Substitutions in a minibinder against CheD

The target was CheD, a probable chemoreceptor glutamine deamidase from bacteria. Its site comprised the edge of a β-sheet, a neighbouring helix and the surrounding loops.

Target sequence: MKNLLDTDLPVVNLHPGELFVAQEPTLITTLLGSCVSVCLFCPKQKTGAMCHGVMPVRSDLKIEDSFRFVDTSVRYMVEILTHGDVLCPNAGLVAKIFGGADVLDVRFGPMTDGRSIGSMNITAAREALARYHVPVSVEKVGGVHGCKLFFYTHTGDVLLRRIPRSFD

Starting binder, 68 residues: KILGILFEYDGDKLVATIIFRDPETGEKSTRRANSRRELRRLLREAGLEDEDEDEDDDDDDDDDDGFQ

The binder's first strand paired with the target's sheet through backbone hydrogen bonds. Each round made substitutions in the parent, meaning the best design up to that point. All structures and binding outcomes here were computed, not measured.

Round 1 put tyrosine in place of both Leu3, which touched target Pro10, and Phe7, which lay against target Leu19, Val21, Phe67, Tyr76 and Ile80. In this binder, the pair greatly reduced predicted binding. No reliable complex emerged, leaving each tyrosine's share unclear.

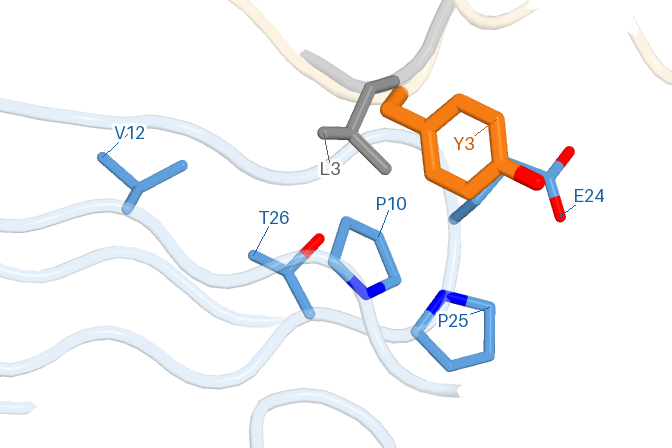
Tyrosine (orange) in place of binder Leu3 (gray), with target Pro10, Val12 and Glu24 (blue). In every panel, a dashed line is a polar contact in that particular model; a bond that most other predictions lack is treated as absent in the text.

Round 2 tried tryptophan in place of Leu6, which rested on target Glu18 and Phe20. This likely made the design a much looser binder than the parent. It could not be placed with confidence, perhaps because the indole was too bulky to let the strands pair.

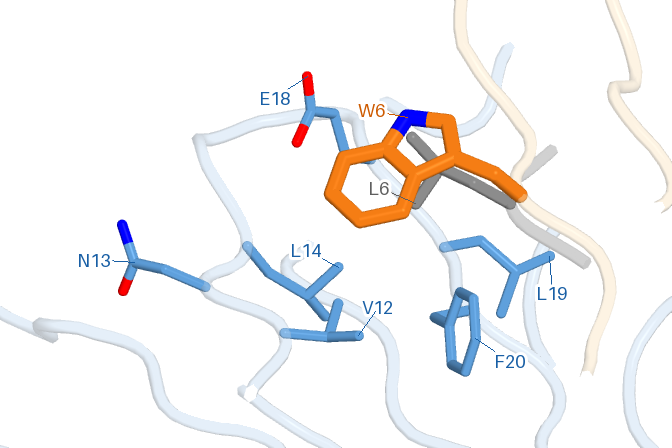
Tryptophan in place of binder Leu6, with target Leu14, Glu18 and Phe20.

Round 3 put aspartate in place of Gly11, which grazed target Glu64 and Asp65, and phenylalanine in place of Leu48, which touched target Gln23. With both, the binder was expected to bind less avidly. Phe48 still met Gln23, but Asp11 found no stable partner and binder Asp12 lost its hydrogen bond to Glu64. Another acid may have been unwelcome beside that acidic loop.

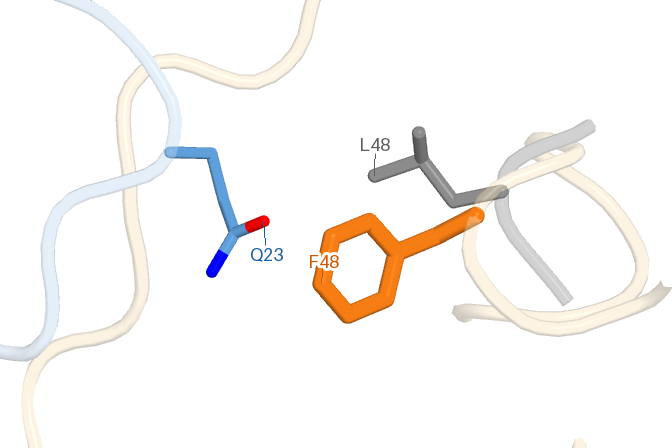
Phenylalanine in place of binder Leu48, with target Gln23.

Round 4 put leucine in place of Phe7, on the target's hydrophobic patch, leucine in place of Tyr9, on target Ser66 and Phe67, and asparagine in place of Gln68, which had no lasting contact. Versus the parent, this variant was predicted to be the weaker binder. Leu7 kept only Leu19 and Phe67 of the patch, while Leu9 met target Tyr76 instead. The smaller side chains probably covered less surface.

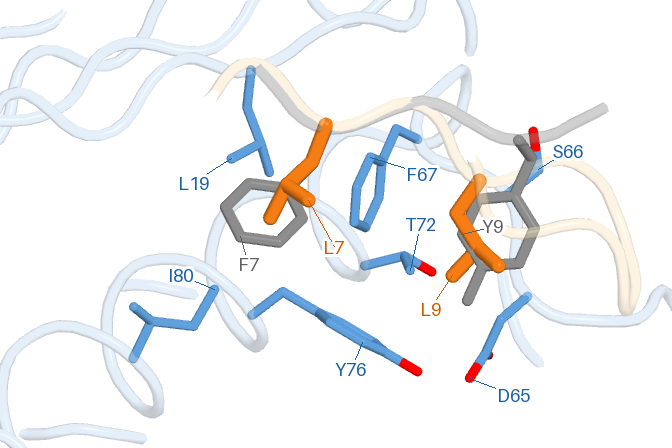
Leucines in place of binder Phe7 and Tyr9, with target Leu19, Phe67 and Tyr76.

Round 5 tested tyrosine in place of Phe7 alone, on the same patch. It sharply reduced computed binding and left no dependable pose. Burying a hydroxyl among nonpolar groups was the likely cost, and this substitution was enough to account for round 1.

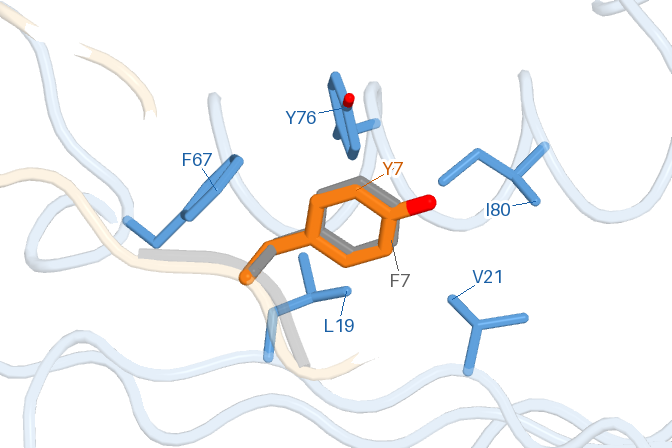
Tyrosine in place of binder Phe7, with target Leu19, Val21, Phe67, Tyr76 and Ile80.

Round 6 combined leucine in place of Phe7, on the patch, with arginine in place of both Leu6, on target Glu18 and Phe20, and Glu8, close to the like charge of Glu18. The prediction was a tighter binder, which became the parent. In a shifted pose, Arg6 formed a salt bridge with Glu18, hydrogen-bonded to the backbone of target Asn13 and stayed against Phe20. Leu7 met target Leu19, Phe67 and Tyr76, while Arg8 made only glancing contact. Better charge matching around Glu18 plausibly helped, though no substitution was isolated.

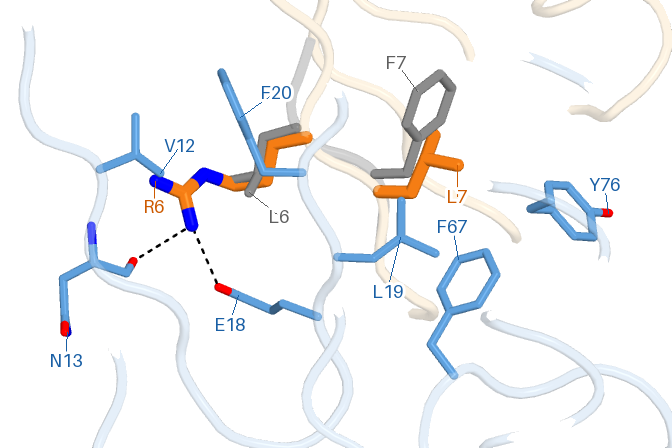
Arginine and leucine in place of binder Leu6 and Phe7, with target Asn13, Glu18, Leu19 and Phe20.

Round 7 put leucine in place of Ile5, backbone-paired with target Val21, methionine in place of Arg6, bridged to target Glu18, and isoleucine in place of Leu39, on target Tyr76. With these, the binder was modelled as binding less avidly. Leu5 kept the pairing and Met6 lay against target Leu14, Glu18 and Phe20, but the arginine's polar bonds were gone and Ile39 lost hold of the target. Either loss could have mattered.

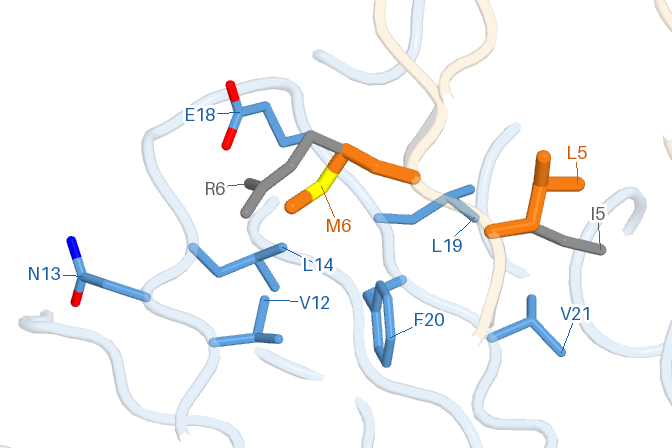
Leucine and methionine in place of binder Ile5 and Arg6, with target Glu18, Phe20 and Val21.

Round 8 tried glutamine in place of Leu7, which touched target Leu19, Phe67 and Tyr76. Against the parent, the variant was computed to be the weaker binder. Gln7 kept those neighbours and even hydrogen-bonded to Tyr76, which apparently did not repay the cost of stripping water from an amide.

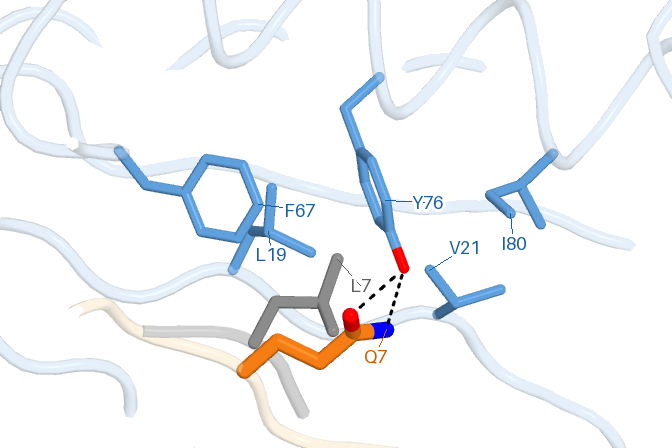
Glutamine in place of binder Leu7, with target Leu19, Phe67 and Tyr76.

Round 9 put arginine in place of Ile5, paired with target Val21, tryptophan in place of Leu7, on the patch, and tyrosine in place of Arg36, which hydrogen-bonded to target Tyr76 near target Arg75. Together they cut predicted binding severely. No trustworthy pose remained, so crowding by tryptophan was only one possible cause.

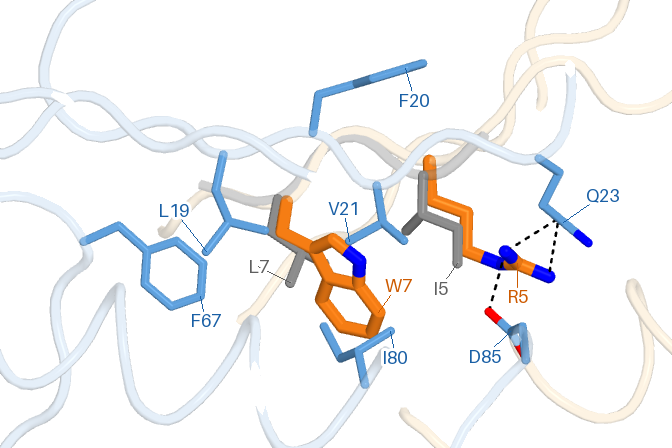
Arginine and tryptophan in place of binder Ile5 and Leu7, with target Leu19, Val21 and Ile80.

Round 10 put tyrosine in place of Arg6, bridged to target Glu18, tryptophan in place of Gly11, which had no regular partner, and valine in place of Arg36, bonded to target Tyr76. These likely made a looser binder than the parent. Tyr6 hydrogen-bonded to Glu18, Trp11 found no lasting contact and Val36 only brushed Tyr76. Losing the Glu18 salt bridge may have outweighed contacts gained elsewhere.

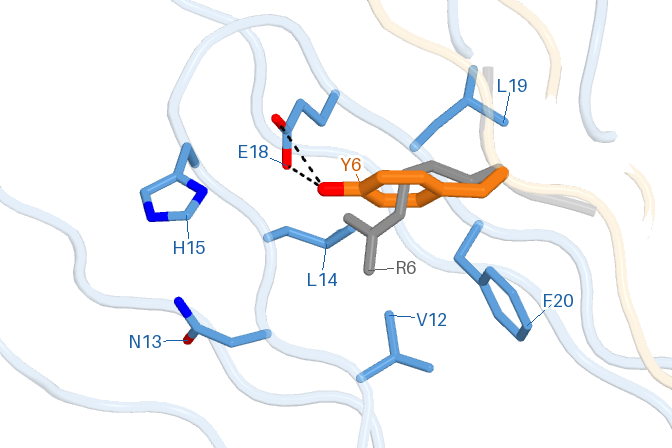
Tyrosine in place of binder Arg6, with target Leu14, Glu18 and Phe20.

Round 11 put glutamine in place of Ile5, paired with target Val21, aspartate in place of Tyr9, on target Asp65, Ser66 and Phe67, and glutamate in place of Asp50, which grazed target His83. The binder was expected to bind far less avidly. No pose was convincing, although trading a ring for an acid beside Asp65 was a plausible cause.

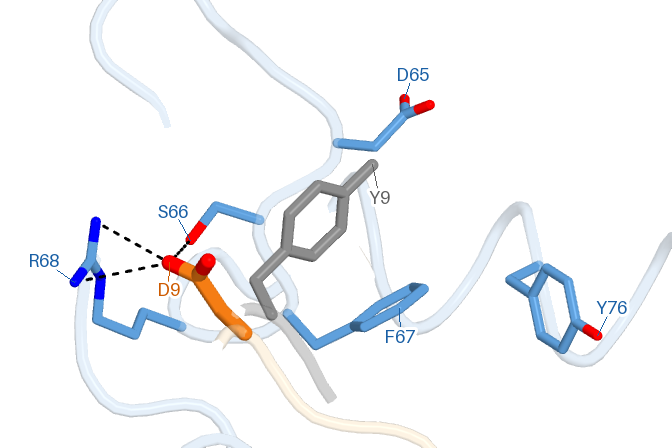
Aspartate in place of binder Tyr9, with target Asp65, Ser66 and Phe67.

Round 12 tried phenylalanine in place of Leu39, a helix residue touching target Tyr76. Versus the parent, this was predicted to be the stronger binder, and it was carried forward. Phe39 reached both Tyr76 and Ile80 of the target helix, probably filling the space better. Binder Arg40 also gained a salt bridge to target Glu79, and binder Leu48 met target His83.

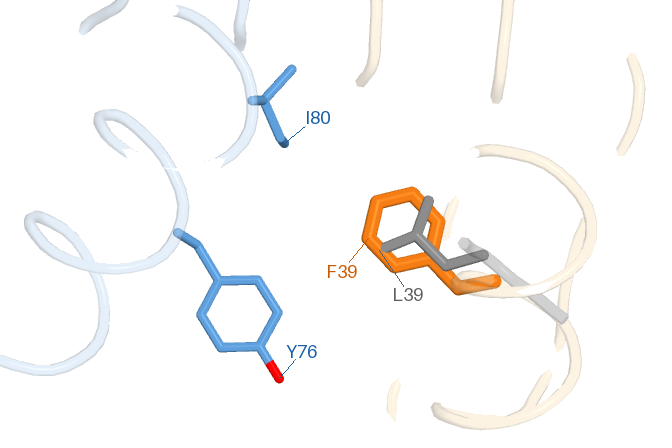
Phenylalanine in place of binder Leu39, with target Tyr76 and Ile80.

Round 13 put tryptophan in place of Arg36, by then salt-bridged to target Asp65. In this binder, it reduced modelled binding. Trp36 lay on target Phe67 and Tyr76, while binder Leu7 and Leu14 both lost Tyr76. The ring seemed to displace existing packing as well as forfeiting the bridge.

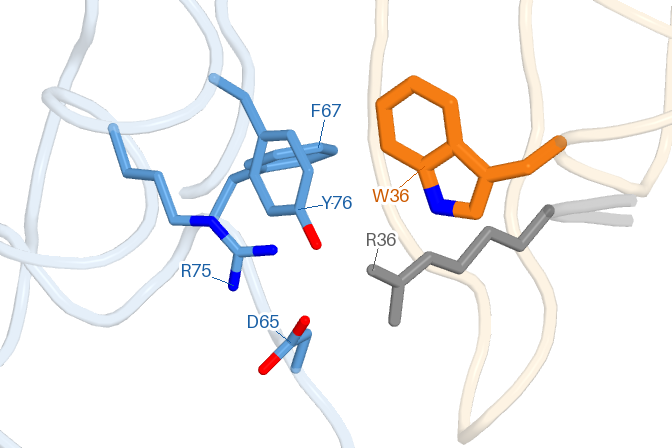
Tryptophan in place of binder Arg36, with target Asp65, Phe67 and Tyr76.

Round 14 tried aspartate in place of Glu49, a loop residue that skimmed target His83. This likely made the binder neither tighter nor looser, and the parent was kept. Asp49 only brushed target His83 and Gly84, suggesting that neither acid contributed much.

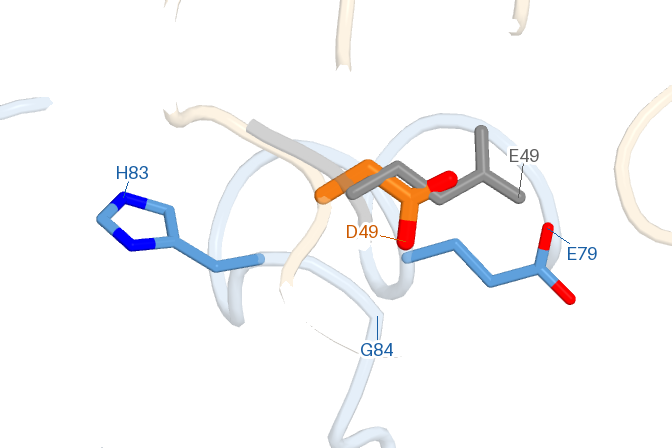
Aspartate in place of binder Glu49, with target His83 and Gly84.

Round 15 put methionine in place of Ile2, which grazed target Gln23, threonine in place of Ile5, paired with target Val21, and lysine in place of Arg8, which grazed target Gly17, Glu18 and Phe67. With these, the binder was predicted to bind much less avidly. The contacts hardly changed and did not explain the drop.

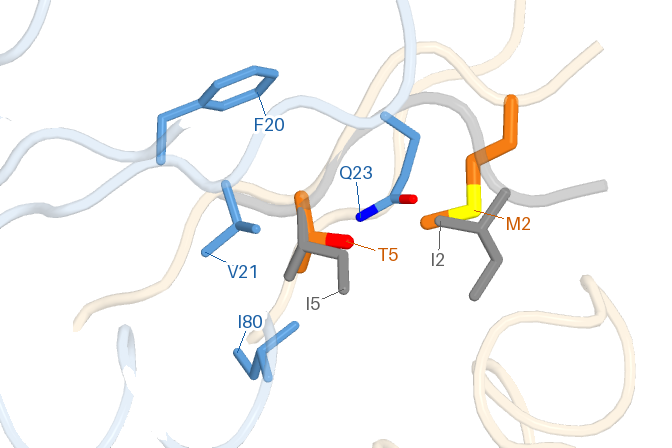
Methionine and threonine in place of binder Ile2 and Ile5, with target Val21 and Gln23.

Round 16 put phenylalanine in place of both Leu48, which rested on target His83, and Glu49, which only skimmed it. Against the parent, the variant was computed to be the stronger binder, and both substitutions were kept. Phe48 lay against target Gln23, Ile80 and His83, with a backbone hydrogen bond to His83, while Phe49 covered target His83 and Gly84. Broader packing probably outweighed the loss of binder Arg40's salt bridge. Neither ring was tested alone, and Phe48 had also featured in the unfavourable pair of round 3.

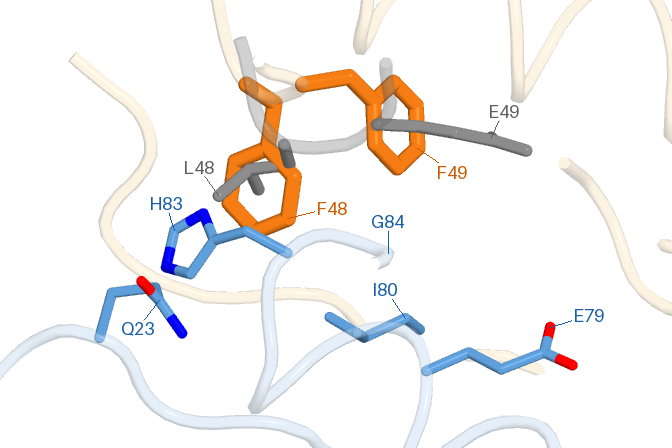
Phenylalanines in place of binder Leu48 and Glu49, with target Gln23, Ile80, His83 and Gly84.

The round 16 design was the best overall, with predicted binding far better than the start. It carried the new residues Arg6, Leu7, Arg8, Phe39, Phe48 and Phe49.

Final sequence: KILGIRLRYDGDKLVATIIFRDPETGEKSTRRANSRREFRRLLREAGFFDEDEDEDDDDDDDDDDGFQ

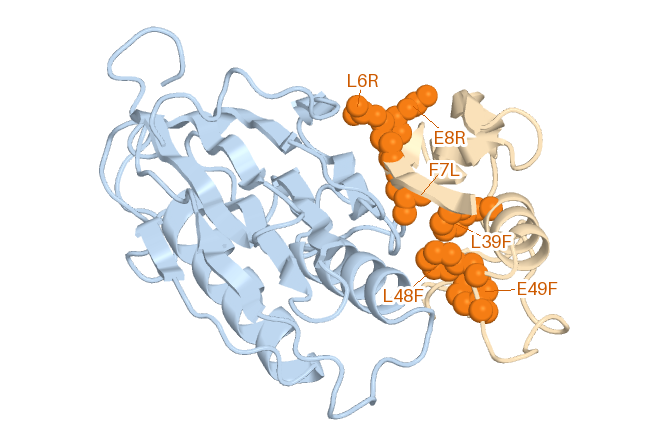
The final complex, with the target pale blue, the binder pale orange and side chains changed from the start as orange spheres.

Overall, the predictions favored a binder strand whose positions 3, 5 and 7 paired with the target backbone between Leu19 and Glu24. Along it they favored arginine at 6 facing target Glu18, no acid at 8, a medium-sized nonpolar side chain at 7, and tyrosine at 9 against target Asp65 to Phe67. Beyond the strand, they favored phenylalanine at binder position 39 on the target helix and a phenylalanine pair at 48 and 49 around target His83.

The clearest things to avoid in the binder were tyrosine or glutamine at 7 and tryptophan at 6 or 36. Every variant that replaced its Ile5, Tyr9 or Gly11 was also predicted to bind worse, though each carried other substitutions too.